Our target is a GIY-YIG domain-containing protein from Spirochaeta thermophila. The site is mostly loops, with some strand and helix, and offers both hydrophobic and charged side chains. The binder is an 85-residue minibinder that meets it with helices 1 and 3.

Here is the target: MLAWYTWRPVDGIPSHRLPDTPSVYRLRLVDGTGRPVPIPRFLGIDEEGILHVGRARSIRRRLLRFHEALRRRRARHAEGKLAFFLLKNVEAFARRIEEGEWAIQYTYVCLTSPSEAKRQEEWLLKCYFKRYGELPPLNRELPHGMVRWQDLSCEGEERAQ

And here is the starting binder: NKEIKEKLEELRKVTREVQKAFAKGDKKKVDEALKEAKKLLKEFRELVENSKTSDEEFMFLMKLLLAQAENLIKQLEKMRDKTFS

At the outset, both helices gather around the target's Phe42 and also reach its Trp149. Every structure and binding effect you will meet is a computer prediction, with no measurement behind it.

## Mutant 1: position 16

We begin in helix 1 with arginine 16 to glutamine, and predicted binding is essentially unchanged. Both side chains pack against the target's Leu43, so the positive charge seems dispensable in this setting. We keep the starting design.

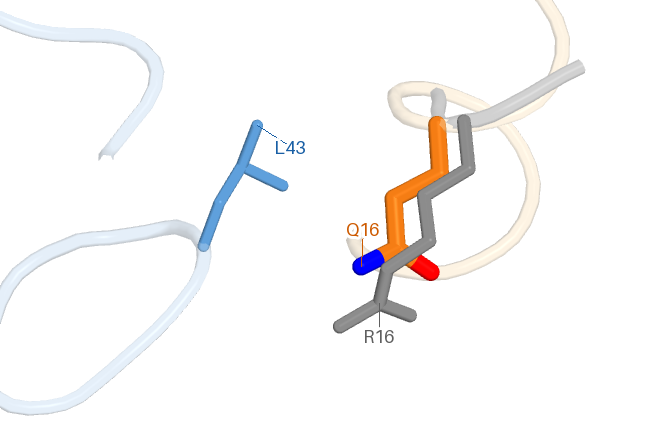
Arginine 16 to glutamine beside Leu43, with the old side chain in gray, the new one in orange and target residues in blue. These views use one predicted model apiece and draw its polar contacts as dashes; the discussion ignores those that don't recur across predictions.

## Mutant 2: positions 67 and 69

Now take two mutations in helix 3, alanine 67 to aspartate and alanine 69 to glycine. This is a far better predicted binder. Ala67 had no stable partner, whereas Asp67 forms a salt bridge with the target's Arg140 and packs against its Phe85. Ala69 rested on the target's Phe42, which Gly69 only grazes. Elsewhere, binder Glu56 pairs with target Arg95, and binder Glu57 and Phe60 meet target Trp102.

The new charge pair at 67 is an appealing explanation, but the mutations arrive together, so we cannot divide the credit. Both go forward in the best design so far.

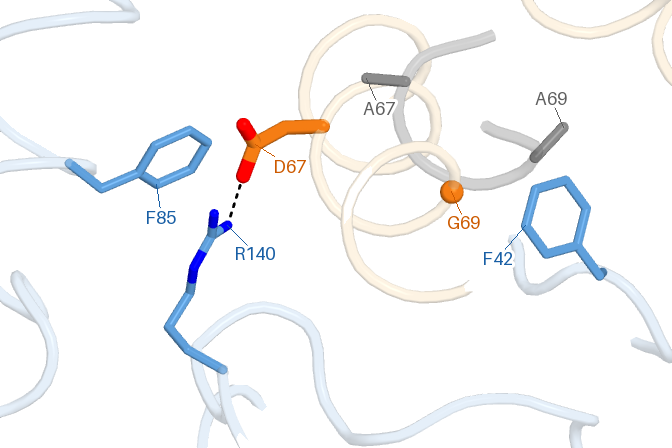
Alanine 67 to aspartate and alanine 69 to glycine, with the target's Phe42, Phe85 and Arg140.

## Mutant 3: position 64

Leucine 64 to phenylalanine, also in helix 3, gives a better predicted binder. Leucine packed against the target's Pro137; the ring keeps that contact and reaches Ile39 and Val90 too. It probably fills this hydrophobic patch more completely.

The surroundings adjust as well. The binder's Arg16 and Gln19 gain hydrogen bonds to the backbone of target Leu43 and Gly133, respectively, and its Gln68 gains one to target Arg41. The recent Trp102 contacts disappear, as does binder Met62's packing on target Pro40. Phe64 joins Asp67 and Gly69 in the best design so far.

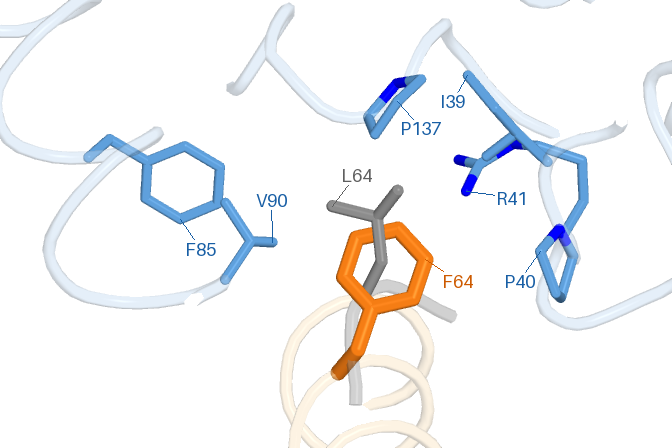
Leucine 64 to phenylalanine among the target's Ile39, Pro40, Arg41, Phe85, Val90 and Pro137.

## Mutant 4: position 75

With glutamine 75 to leucine, the predicted binder is neither better nor poorer. This helix 3 glutamine hydrogen-bonds to the backbone of the target's Arg140 and Leu142, and packs against Leu142. Leucine cannot make those bonds, but it lies against Leu135, Glu141 and Leu142. Perhaps the extra packing offsets the loss. Gln75 stays.

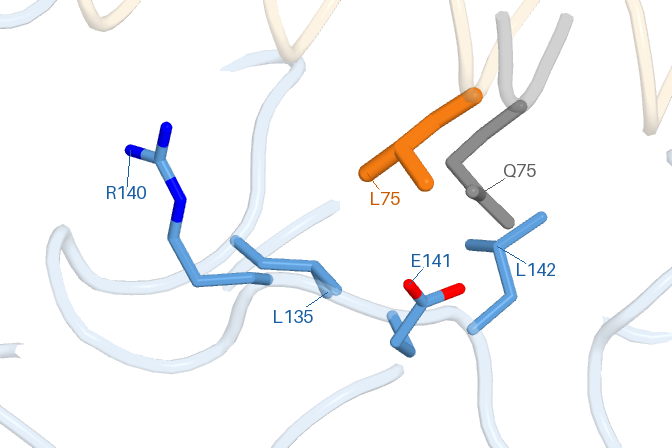
Glutamine 75 to leucine near the target's Leu135, Arg140, Glu141 and Leu142.

## Mutant 5: position 23

Back in helix 1, alanine 23 to valine yields a comparable predicted binder. Alanine just brushes the target's Trp149, and the larger valine settles against it, while binder Met79 trades target Arg148 for Phe129. The added contact brings no evident benefit, and we keep alanine.

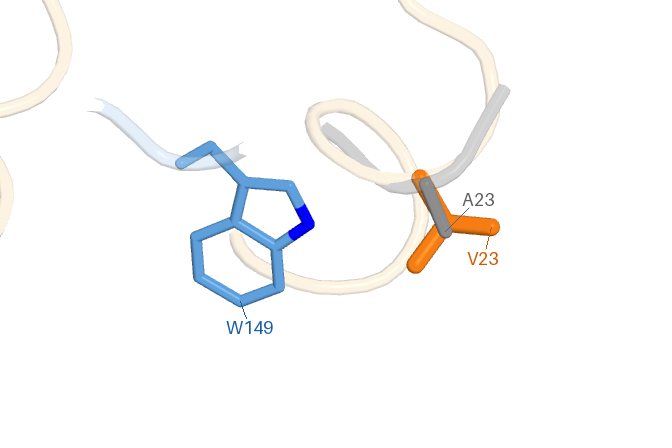
Alanine 23 to valine beside the target's Trp149.

## Mutant 6: positions 65 and 68

Leucine 65 to histidine and glutamine 68 to aspartate together make a poorer predicted binder. Both sit in helix 3. His65 packs against the target's Pro40, as leucine did. Gln68 hydrogen-bonded to target Arg41 and rested on Pro137; Asp68 makes a salt bridge with Arg41, but leaves Pro137 and sits near the target's negatively charged Glu134. Binder Leu72 gains target Phe42, while binder Thr15 and Arg16 lose target Leu43 and binder Leu61 loses Pro40.

Repulsion from Glu134 may outweigh the salt bridge, though the more polar histidine could also be responsible. Neither mutation is kept.

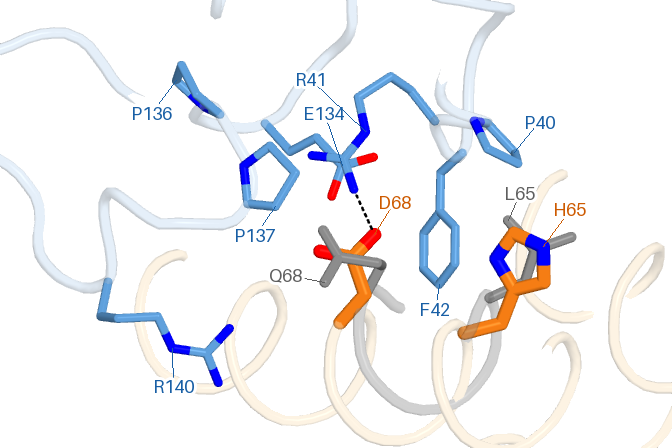
Glutamine 68 to aspartate and leucine 65 to histidine, with the target's Pro40, Arg41, Phe42, Glu134, Pro136, Pro137 and Arg140.

## Mutant 7: position 57

Next comes glutamate 57 to isoleucine in helix 3, a poorer predicted binder. Glutamate formed a salt bridge with the target's Arg96, a residue isoleucine hardly reaches. Binder Phe60 and Gln68 gain packing on target Trp102 and Arg41, respectively. But over in helix 1, Thr15 leaves the target's Phe42, and Arg16 and Gln19 lose their bonds to the target backbone. The cost may therefore come from a wider shift in how the binder sits. Glu57 stays.

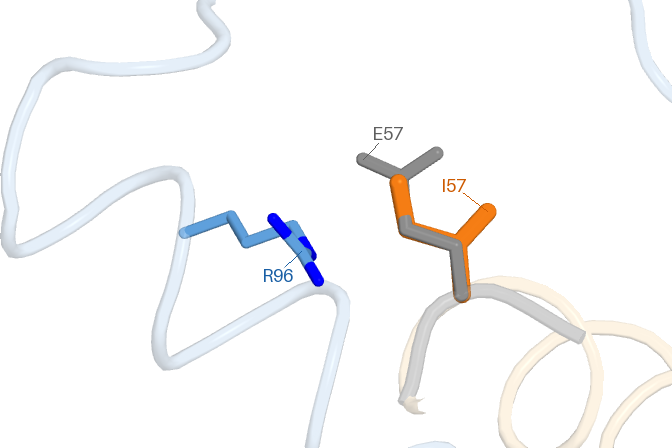
Glutamate 57 to isoleucine near the target's Arg96, with the old binder laid onto the new pose.

## Mutant 8: position 22

Phenylalanine 22 to leucine leaves predicted binding about where it was. Either side chain packs from helix 1 against the target's Trp149, which suggests that this contact does not need an aromatic ring. The best design so far keeps Phe22.

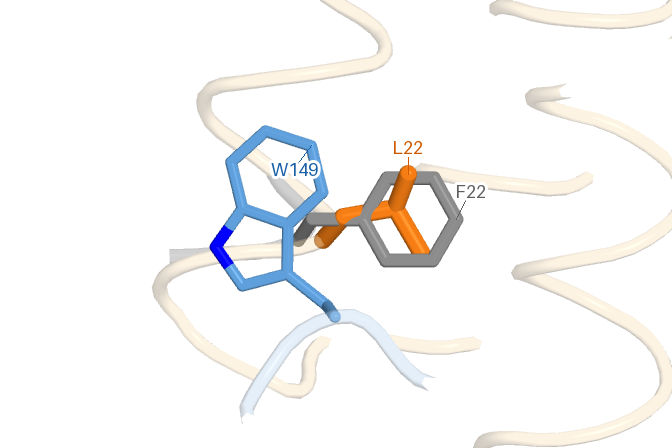
Phenylalanine 22 to leucine against the target's Trp149.

## Mutant 9: position 57

What about glutamate 57 to glycine? It is an equivalent predicted binder, even though the salt bridge to the target's Arg96 vanishes and glycine makes no lasting contact. So losing that bridge cannot by itself explain the isoleucine result. A bulky, branched hydrophobic side chain may be what this position dislikes. We stay with glutamate.

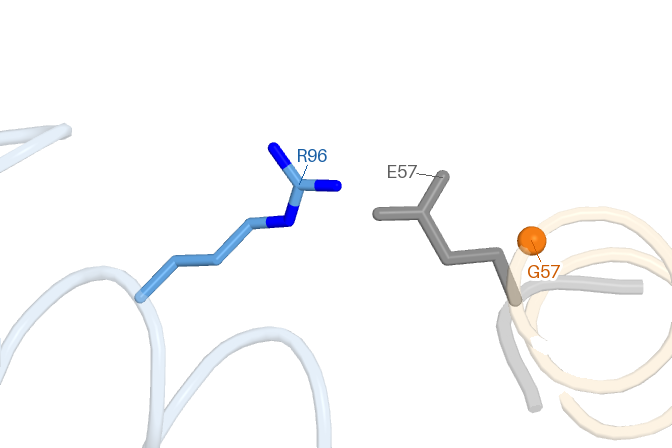
Glutamate 57 to glycine near the target's Arg96.

## Mutant 10: positions 71 and 79

Combining asparagine 71 to isoleucine with methionine 79 to isoleucine, both in helix 3, makes no real difference to predicted binding. Ile71 still packs against the target's Arg140 but lacks asparagine's hydrogen bond to its backbone. Ile79 keeps methionine's contacts with target Arg148 and Trp149, and exchanges Leu152 for Leu142. Retained packing may be enough, or the effects may cancel. Neither mutation goes forward.

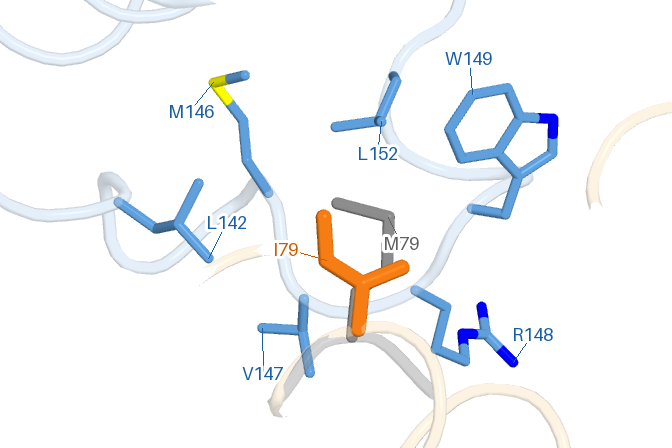
Methionine 79 to isoleucine among the target's Leu142, Met146, Val147, Arg148, Trp149 and Leu152.

## Mutant 11: position 22

Phenylalanine 22 to histidine produces a similar predicted binder. The smaller, more polar ring still lies against the target's Trp149. Taken with leucine, this suggests that several kinds of side chain can cover the tryptophan here. Phe22 remains.

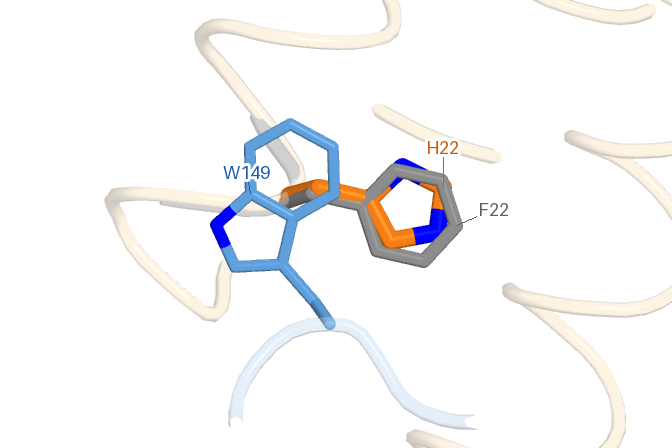
Phenylalanine 22 to histidine against the target's Trp149.

## Mutant 12: position 19

For glutamine 19 to threonine, in helix 1, predicted binding holds level. The shorter threonine keeps the packing on the target's Trp149 but gives up the hydrogen bond to the Gly133 backbone, and binder Leu72 loses target Phe129. Apparently neither contact is essential. We retain Gln19.

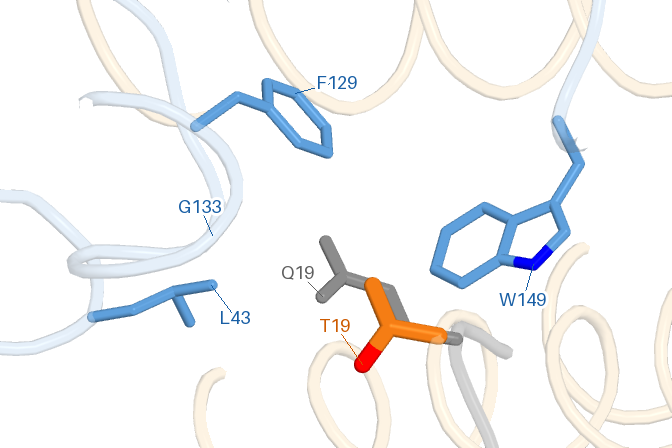
Glutamine 19 to threonine, with the target's Leu43, Phe129, Gly133 and Trp149.

## Mutant 13: positions 65 and 71

Leucine 65 to phenylalanine, paired with asparagine 71 to isoleucine, is a predicted binder on a par with the best design so far. Phe65 extends leucine's contact with the target's Pro40 to Arg41 and Phe42. Ile71 again packs on target Arg140 without the backbone bond. Binder Leu72 gains Phe42, but in helix 1 Thr15 loses Phe42 and Leu43, and Arg16 loses its bond to Leu43. Gains in one helix may balance losses in the other. We adopt neither mutation.

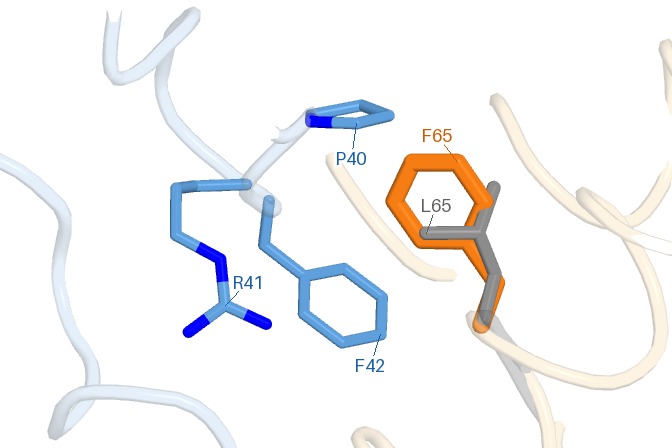
Leucine 65 to phenylalanine beside the target's Pro40, Arg41 and Phe42.

## Mutant 14: position 72

Leucine 72 to serine, in helix 3, is a far poorer predicted binder. Leucine packs against the target's Leu43, Phe129 and Glu134. Serine instead touches Phe42 and hydrogen-bonds to Glu134. Binder Leu76 and Met79 pick up Phe129, but binder Leu8 loses Phe42, and Arg16 and Gln19 lose their bonds to the target backbone. A small polar side chain probably leaves this largely hydrophobic spot underfilled, and the new hydrogen bond does not compensate. Leu72 stays.

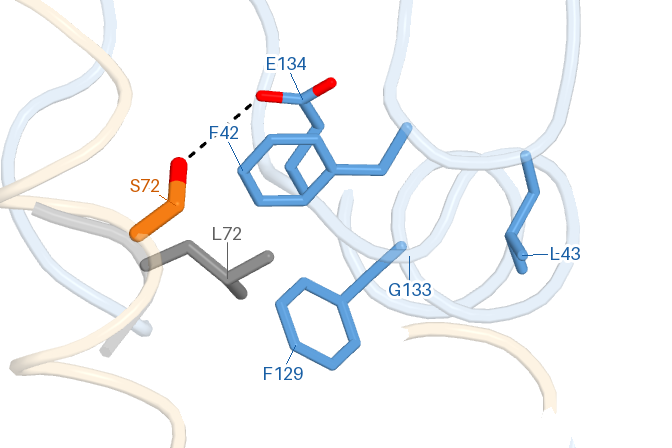
Leucine 72 to serine among the target's Phe42, Leu43, Phe129, Gly133 and Glu134.

## Mutant 15: positions 22 and 76

Phenylalanine 22 to leucine together with leucine 76 to methionine gives much the same predicted binding. Leu22 again covers the target's Trp149. In helix 3, Leu76 only skimmed target Phe129, and Met76 finds no stable partner, so there was probably little to lose. Binder Glu57 gains a salt bridge with target Arg95 and binder Phe60 meets target Glu91, while binder Met79 leaves Arg148. Neither mutation is retained.

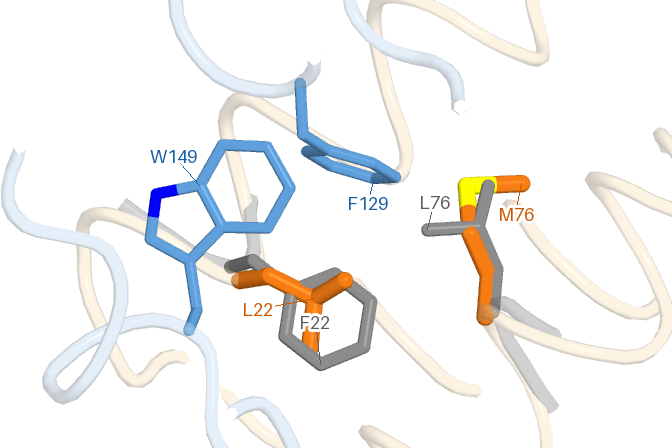
Phenylalanine 22 to leucine and leucine 76 to methionine, with the target's Phe129 and Trp149.

## What this target wants

The overall best is mutant 3, carrying Phe64, Asp67 and Gly69. It is a far better predicted binder than the start, and its interface is modelled with confidence.

Here is its sequence: NKEIKEKLEELRKVTREVQKAFAKGDKKKVDEALKEAKKLLKEFRELVENSKTSDEEFMFLMKFLLDQGENLIKQLEKMRDKTFS

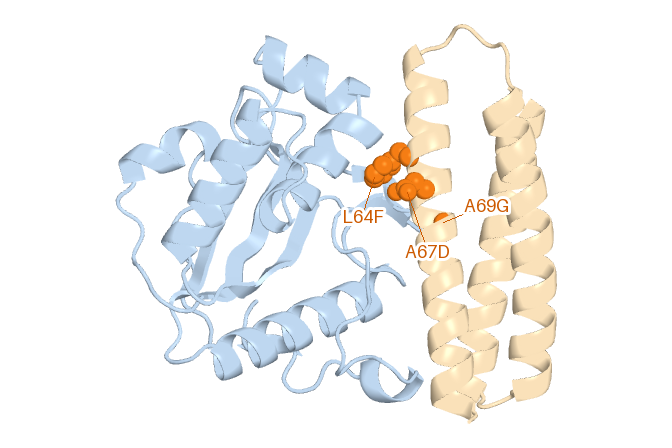
The final complex, with the target in pale blue, the binder in pale orange and side chains that differ from the start as orange spheres.

The predictions favor hydrophobic anchors on binder helix 3: phenylalanine at 64 against the target's Ile39, Val90 and Pro137, and leucine at 72 against its Leu43 and Phe129. They also favor aspartate at 67, facing target Arg140, together with glycine at 69, a pair never separated. In helix 1, Leu8, Leu11, Arg12 and Thr15 surround the target's Phe42, though none was varied.

Binder positions 19, 22, 23 and 79, around the target's Trp149, accept the alternatives tried, all of which pack against it. Positions 16, 71 and 75 also look tolerant, without any predicted gain. What the predictions advise against is a small polar residue like serine at 72, isoleucine at 57, and histidine at 65 combined with aspartate at 68, where a negative charge sits close to the target's Glu134.